Mutations in a nanobody directed at a DUF2288 family protein

The target is a DUF2288 family protein from Oligoflexus.

Target sequence: MSQNPELELRPKLAAEVDIAPWSALVRHFAFGRVYVVRPPWDILDAALALHRDDKAAVQEAMTQKRLEQPHDEEVQAWVTTNANFDVLVISPFVLIQVQNDRQT

Starting nanobody, numbered sequentially: QVQLQESGGGLVQAGGSLRLSCAASGTISSSDLMGWYRQAPGKEREFVATIGGVGLINYADSVKGRFTISRDNAKNTVYLQMNSLKPEDTAVYYCAVSLRSSLDALYWGQGTQVTVSS

Co-folded model of the target and the binder:
Amino acid sequence: MSQNPELELRPKLAAEVDIAPWSALVRHFAFGRVYVVRPPWDILDAALALHRDDKAAVQEAMTQKRLEQPHDEEVQAWVTTNANFDVLVISPFVLIQVQNDRQT
Amino acid sequence: QVQLQESGGGLVQAGGSLRLSCAASGTISSSDLMGWYRQAPGKEREFVATIGGVGLINYADSVKGRFTISRDNAKNTVYLQMNSLKPEDTAVYYCAVSLRSSLDALYWGQGTQVTVSS
Repeated sequence: MSQNPELELRPKLAAEVDIAPWSALVRHFAFGRVYVVRPPWDILDAALALHRDDKAAVQEAMTQKRLEQPHDEEVQAWVTTNANFDVLVISPFVLIQVQNDRQT
Repeated sequence: QVQLQESGGGLVQAGGSLRLSCAASGTISSSDLMGWYRQAPGKEREFVATIGGVGLINYADSVKGRFTISRDNAKNTVYLQMNSLKPEDTAVYYCAVSLRSSLDALYWGQGTQVTVSS
């Protein structure tokens, strides 16, 4: 049995990350399933925690605002700009992270 | 197939409380997303609260601190405890389930009327 399953899972999840504008995400937000990943977490950190059902890691991340529902003010800005996001679905949740052009 | 039945709606004075229940028939797991949504006349349906796996609970800003969502997985039932009700909370409240298997696998209840008088 693998002693380091995160090394196998993380590349698989990374290959599933997509890019989408807010207009493609708004229906998921209206349903209450969108979560924003904030630094120092990247979208894969969140995806791994959710995939592993790691309740303690998720609760800590929410307390520290590394994983949270989008705030109304920033959603309004995203509607105006039709911002683009890294997106990863860990059903029934949709994870998003604001793109950083320096990182592409 | 999932069928949803809401109950607990009614008329209540401002400042009062109501508890909505939504019983699901069919196979529901603790990993499925369950939630409450509401629609006032002439407005779009809006998110109120959701509860999912791994302890993810979300509330609309307008209800935070006043409403509490919970679920009883043994009964396949989700609840919405509504305290400190305001006339602005008047709406038809819908229960919904989103299955983990697909984001497009959505099931909706028929709705229950909540009316908050001033």

All structures and binding outcomes described here are computed predictions, not measurements.

Round 1 tests T50I in CDR2, where Thr50 hydrogen-bonds to the backbone of target Gly32. Were the binder to take on T50I, the predicted result would be a large loss of binding relative to the parent, the best design so far. The variant cannot be placed reliably, probably because isoleucine adds bulk and lacks the bonding hydroxyl.

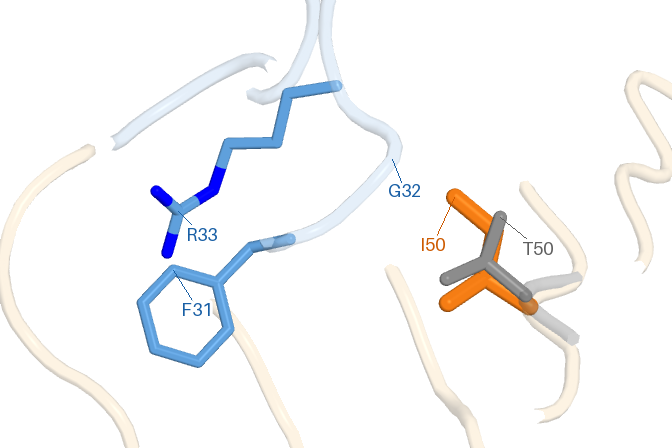
T50I beside target Phe31, Gly32 and Arg33, with the old side chain gray, the new one orange and target residues blue. Throughout, dashed lines are the polar contacts of just the one model drawn; the text counts only contacts that most of the models share.

Round 2 introduces V54N in CDR2, where Val54 rests against target Asp53 and Val58. The mutation makes predicted binding weaker. Its new contacts are uncertain, but a polar amide may suit the surface around target Val58 less well than a hydrocarbon does.

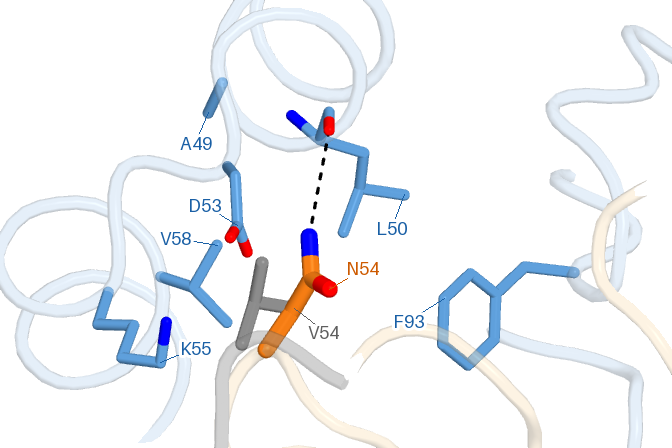
V54N among target Leu50, Asp53, Lys55 and Val58.

Round 3 pairs A96L and L103N in CDR3. Ala96 touches target Phe31, while Leu103 lies against target Arg33, Val89, Ser91 and Pro92. Computed affinity falls sharply relative to the parent, and no dependable complex emerges. Crowding at position 96 or lost nonpolar packing at 103 could each be responsible.

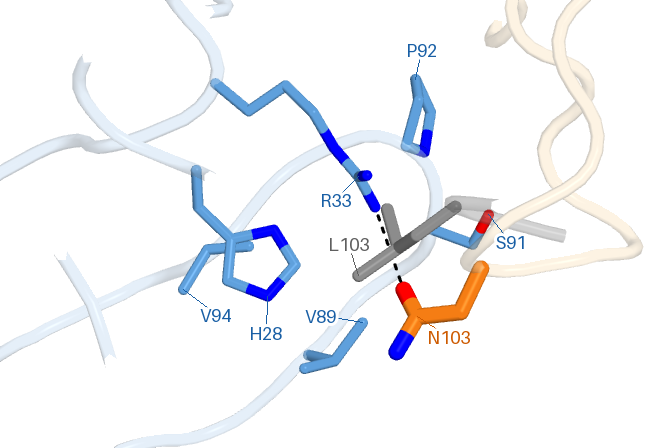
L103N near target Arg33, Val89, Ser91 and Pro92.

Round 4 combines V54D and L103Q, replacing the valine beside target Asp53 and Val58 and the leucine beside target Val89 and Pro92. The variant's modelled grip is far looser than before. Its placement is unresolved, though both mutations make packing residues polar, and Asp54 may also repel target Asp53.

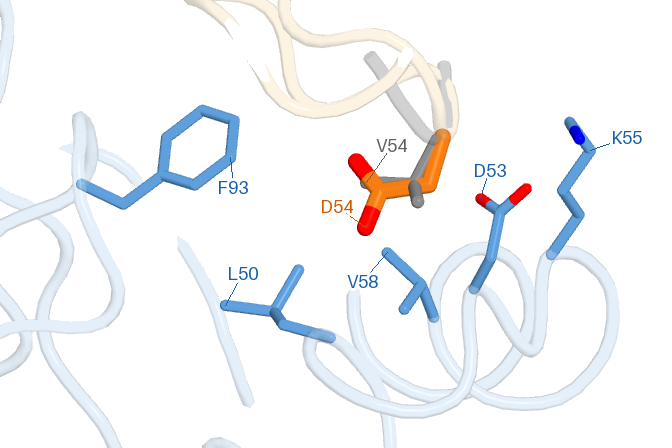
V54D near target Leu50, Asp53, Lys55 and Val58.

Round 5 tests S102Y at a CDR3 serine that only grazes target Ser91. The variant is predicted to bind far less avidly than the parent. No reliable arrangement is found, and so faint an original contact does not explain the loss. The loop may not accommodate a large side chain here.

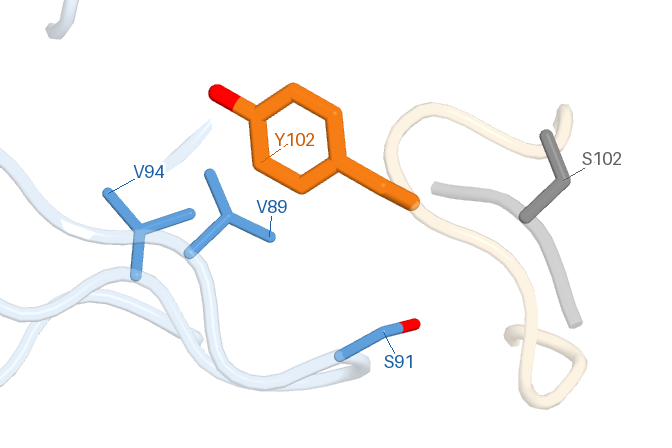
S102Y laid onto the parent's pose, with target Val89, Ser91 and Val94.

Round 6 makes L56K in CDR2, where Leu56 nestles among target Tyr35, Val58, Met62 and Phe93. This yields a binder expected to grip far less firmly than the parent. The complex is poorly defined, plausibly because burying a charge in this hydrophobic patch is costly.

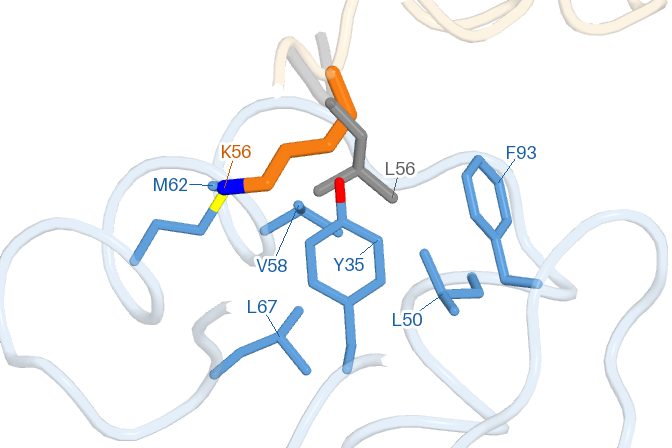
L56K laid onto the parent's pose, with target Tyr35, Val58, Met62 and Phe93.

Round 7 joins S101Q and L106I in CDR3. Ser101 brushes target Ser91, and Leu106 leans on target Phe31. Adopting both would improve predicted binding, and this variant becomes the parent. Gln101 and Ile106 keep the same partners, so the contacts neither explain the gain nor assign it to one mutation.

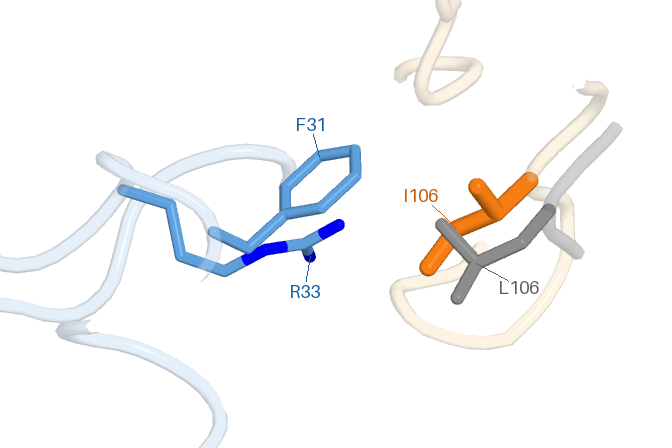
L106I beside target Phe31 and Arg33.

Round 8 introduces N58L in CDR2. Asn58 hydrogen-bonds to target Tyr35 and lies against both that residue and target Gln69. The mutation makes computed binding stronger and is carried forward. Leu58 gives up the hydrogen bond but keeps both neighbors and also packs against target Gly32, while binder Ala96 loses contact with target Phe31. Nonpolar packing beside the tyrosine ring apparently outweighs the lost bond.

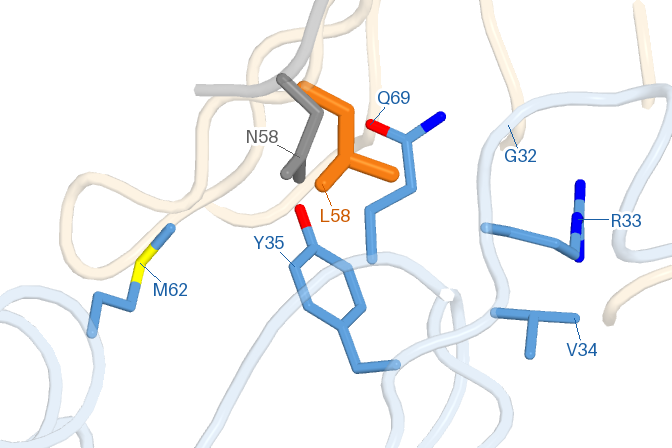
N58L with target Gly32, Tyr35 and Gln69.

Round 9 combines G52I and L103V. Gly52 in CDR2 scarcely reaches target Phe93, while Leu103 in this parent meets target Arg33, Val89, Ser91, Pro92 and Val94. Predicted affinity drops steeply, with no trustworthy placement. Isoleucine may not fit where glycine sat, or valine may be too short to fill the leucine's site.

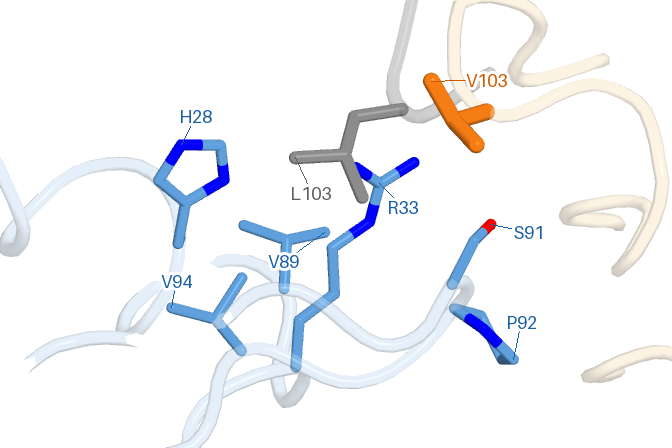
L103V near target Arg33, Val89, Pro92 and Val94.

Round 10 tests L33M in CDR1, where Leu33 contacts target Phe31, Arg33 and Pro92. The modelled grip is about as tight as before, and the parent is retained. Met33 additionally reaches target Phe93, and binder Lys64 gains a salt bridge to target Asp72, but binder Ser98 loses target Phe31 and Arg33. These and other shifts may roughly cancel.

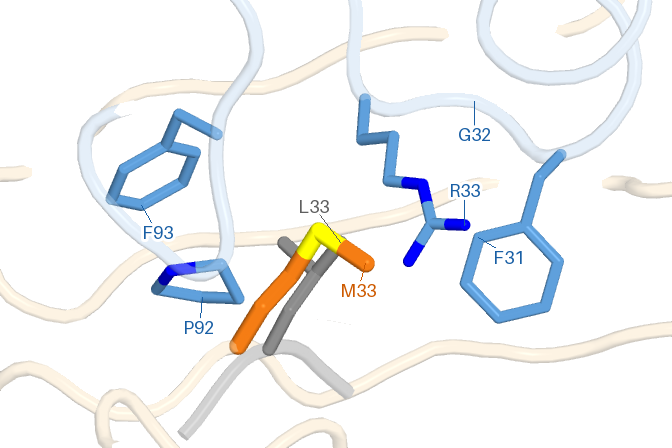
L33M with target Phe31, Arg33, Pro92 and Phe93.

Round 11 makes L99Y at a CDR3 leucine in marginal contact with target Ser91 and Pro92. The variant is expected to bind less avidly than the parent. Tyr99 remains just as peripheral, while binder Leu103 gains contact with target His28 and binder Asp104 forms a salt bridge with target Arg27. These contacts do not account for the decline.

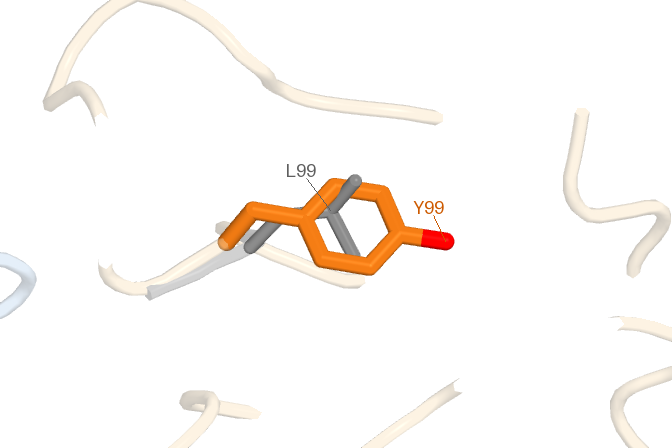
L99Y, with no target residue close enough to be drawn.

Round 12 pairs T50Q and G55N in CDR2. Thr50 hydrogen-bonds to the backbone of target Gly32, and the Gly55 backbone bonds to target Gln59. The pair yields a binder predicted to grip much less firmly, and its position is uncertain. Glutamine may be too long to reproduce the threonine's bond, or replacing glycine may strain the loop.

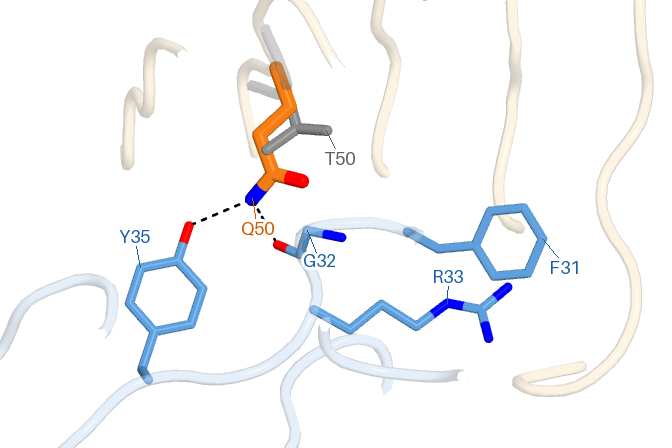
T50Q near target Phe31, Gly32, Arg33 and Tyr35.

Round 13 tests L99W at the leucine that skims target Ser91 and Pro92. Were the binder to carry it, a large loss of binding would be expected. No credible complex is obtained. Together with L99Y, this suggests that bulky aromatic rings here disturb CDR3 itself.

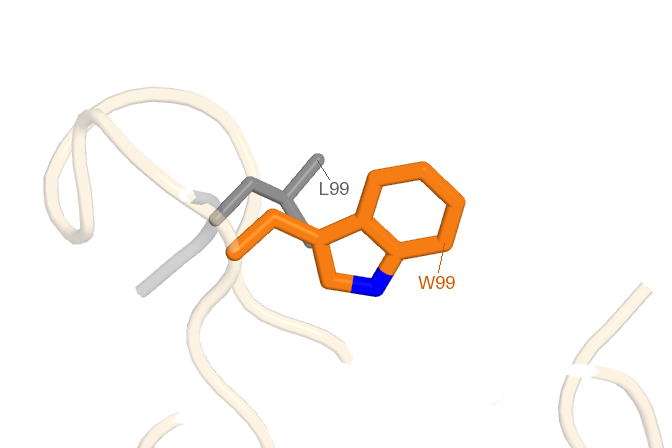
L99W, with no target residue within drawing distance.

Round 14 combines L33F and L58M. Leu33 touches target Phe31, Arg33 and Pro92, and Leu58 touches target Gly32, Tyr35 and Gln69. The mutations make predicted binding far weaker and leave the interface unresolved. A rigid ring may fit position 33 less readily than leucine or methionine, but a cost from Met58 cannot be excluded.

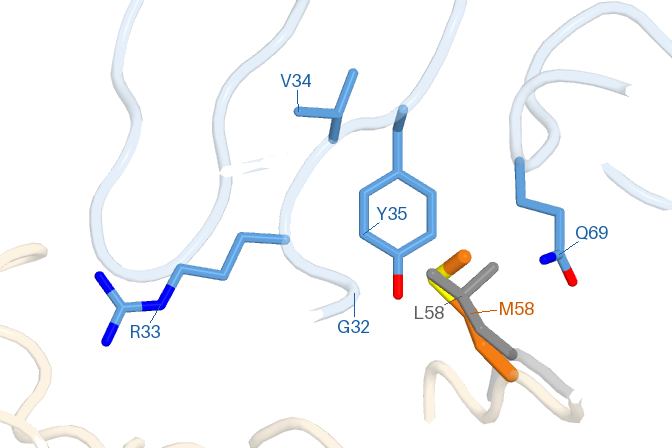
L58M beside target Gly32, Tyr35 and Gln69.

Round 15 joins G55I and S98Q. The Gly55 backbone bonds to target Gln59, while Ser98 in CDR3 touches target Phe31 and hydrogen-bonds to target Arg33. Computed affinity decreases greatly. Ile55 meets target Lys55, Val58 and Gln59 without the backbone bond, and binder Val54 loses target Asp53 and Val58. Gln98 keeps its hydrogen bond but trades target Phe31 for Pro92. Ile55 may displace its neighbor, although neither mutation is tested alone.

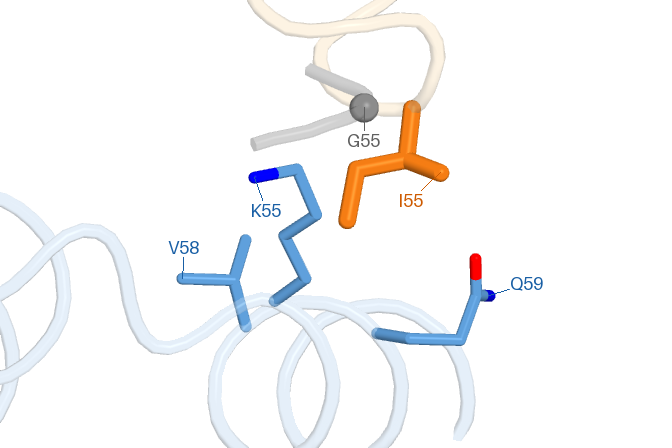
G55I with target Lys55, Val58 and Gln59.

Round 16 introduces V54L. Val54 lies against target Asp53, Lys55 and Val58, and its backbone bonds to target Gln59. The variant's predicted grip is tighter than before, and it becomes the parent. Leu54 keeps those contacts and reaches target Leu50, while binder Arg100 gains a salt bridge to target Asp53. The longer nonpolar side chain probably fills the site better, consistent with the decline seen for asparagine.

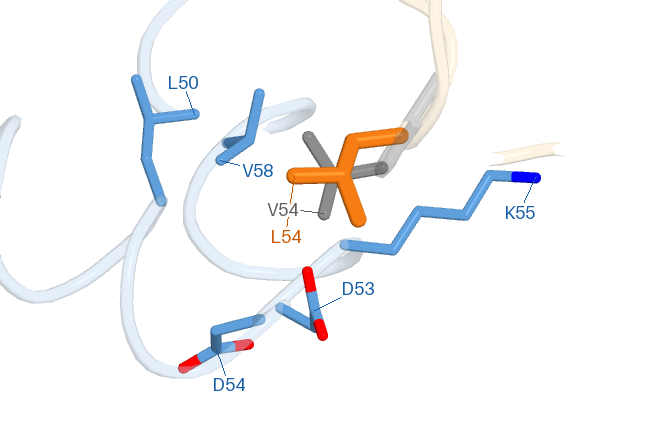
V54L among target Leu50, Asp53, Lys55 and Val58.

Round 17 pairs L58N and I106G. Leu58 contacts target Gly32, Tyr35 and Gln69, and Ile106 contacts target Phe31. The variant is predicted to bind less avidly than the parent. Asn58 hydrogen-bonds to target Gln69 and the backbone of target Gly32 and Val34, but Gly106 makes no lasting contact, and binder Leu33 and Ser98 also leave target Phe31. The new bonds seem not to repay the lost packing, though the two mutations' effects cannot be separated.

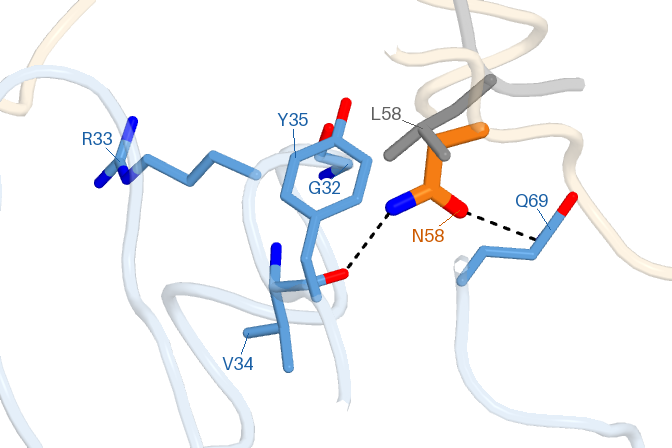
L58N with target Gly32, Val34, Tyr35 and Gln69.

Round 18 combines L56V and S102I. Leu56 sits among target Tyr35, Val58, Met62 and Phe93, and Ser102 lightly meets target Ser91. The resulting binder is modelled to grip far less firmly than the parent. It docks differently, with neither new residue steadily touching the target. Valine may underfill the hydrophobic patch, and added bulk at 102 may again be unfavorable.

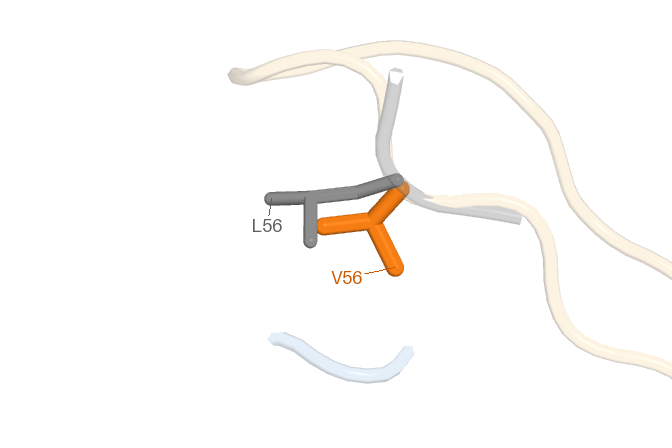
L56V, with the old binder laid onto the new pose and no target residue close enough to be drawn.

The best design overall comes from round 16. It carries V54L, N58L, S101Q and L106I, has a confidently modelled interface, and is predicted to bind far better than the starting nanobody.

Final sequence: QVQLQESGGGLVQAGGSLRLSCAASGTISSSDLMGWYRQAPGKEREFVATIGGLGLILYADSVKGRFTISRDNAKNTVYLQMNSLKPEDTAVYYCAVSLRQSLDAIYWGQGTQVTVSS

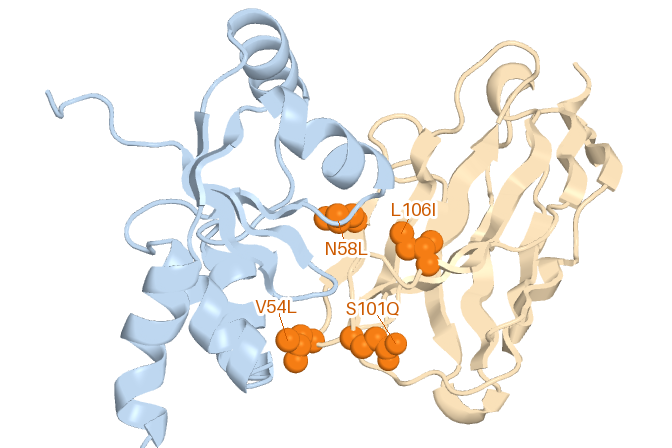
The final complex, with the target pale blue, the binder pale orange and the side chains changed by V54L, N58L, S101Q and L106I as orange spheres.

Against this target, the predictions favor aliphatic side chains of the right size. In CDR2 they favor leucine at 54 against target Leu50 and Val58, at 56 among target Tyr35, Met62 and Phe93, and at 58 against target Gly32, Tyr35 and Gln69. Target Phe31 is surrounded by binder Leu33, Ser98 and Ile106 and the framework aromatics Tyr37, Phe47 and Trp108, with methionine also tolerated at 33. Binder Leu103 covers target Val89 and Pro92 and appears worth keeping, although it is only ever replaced alongside another mutation.

The favored polar contacts include the bond from binder Thr50 to target Gly32 and the salt bridge from binder Arg100 to target Asp53. The predictions disfavor polar or charged replacements at 54 and 56, aromatic rings at 99, and larger side chains at 50 and 102. Less directly, the paired mutations argue against replacing binder Gly52 or Gly55 and against stripping away the packing around target Phe31.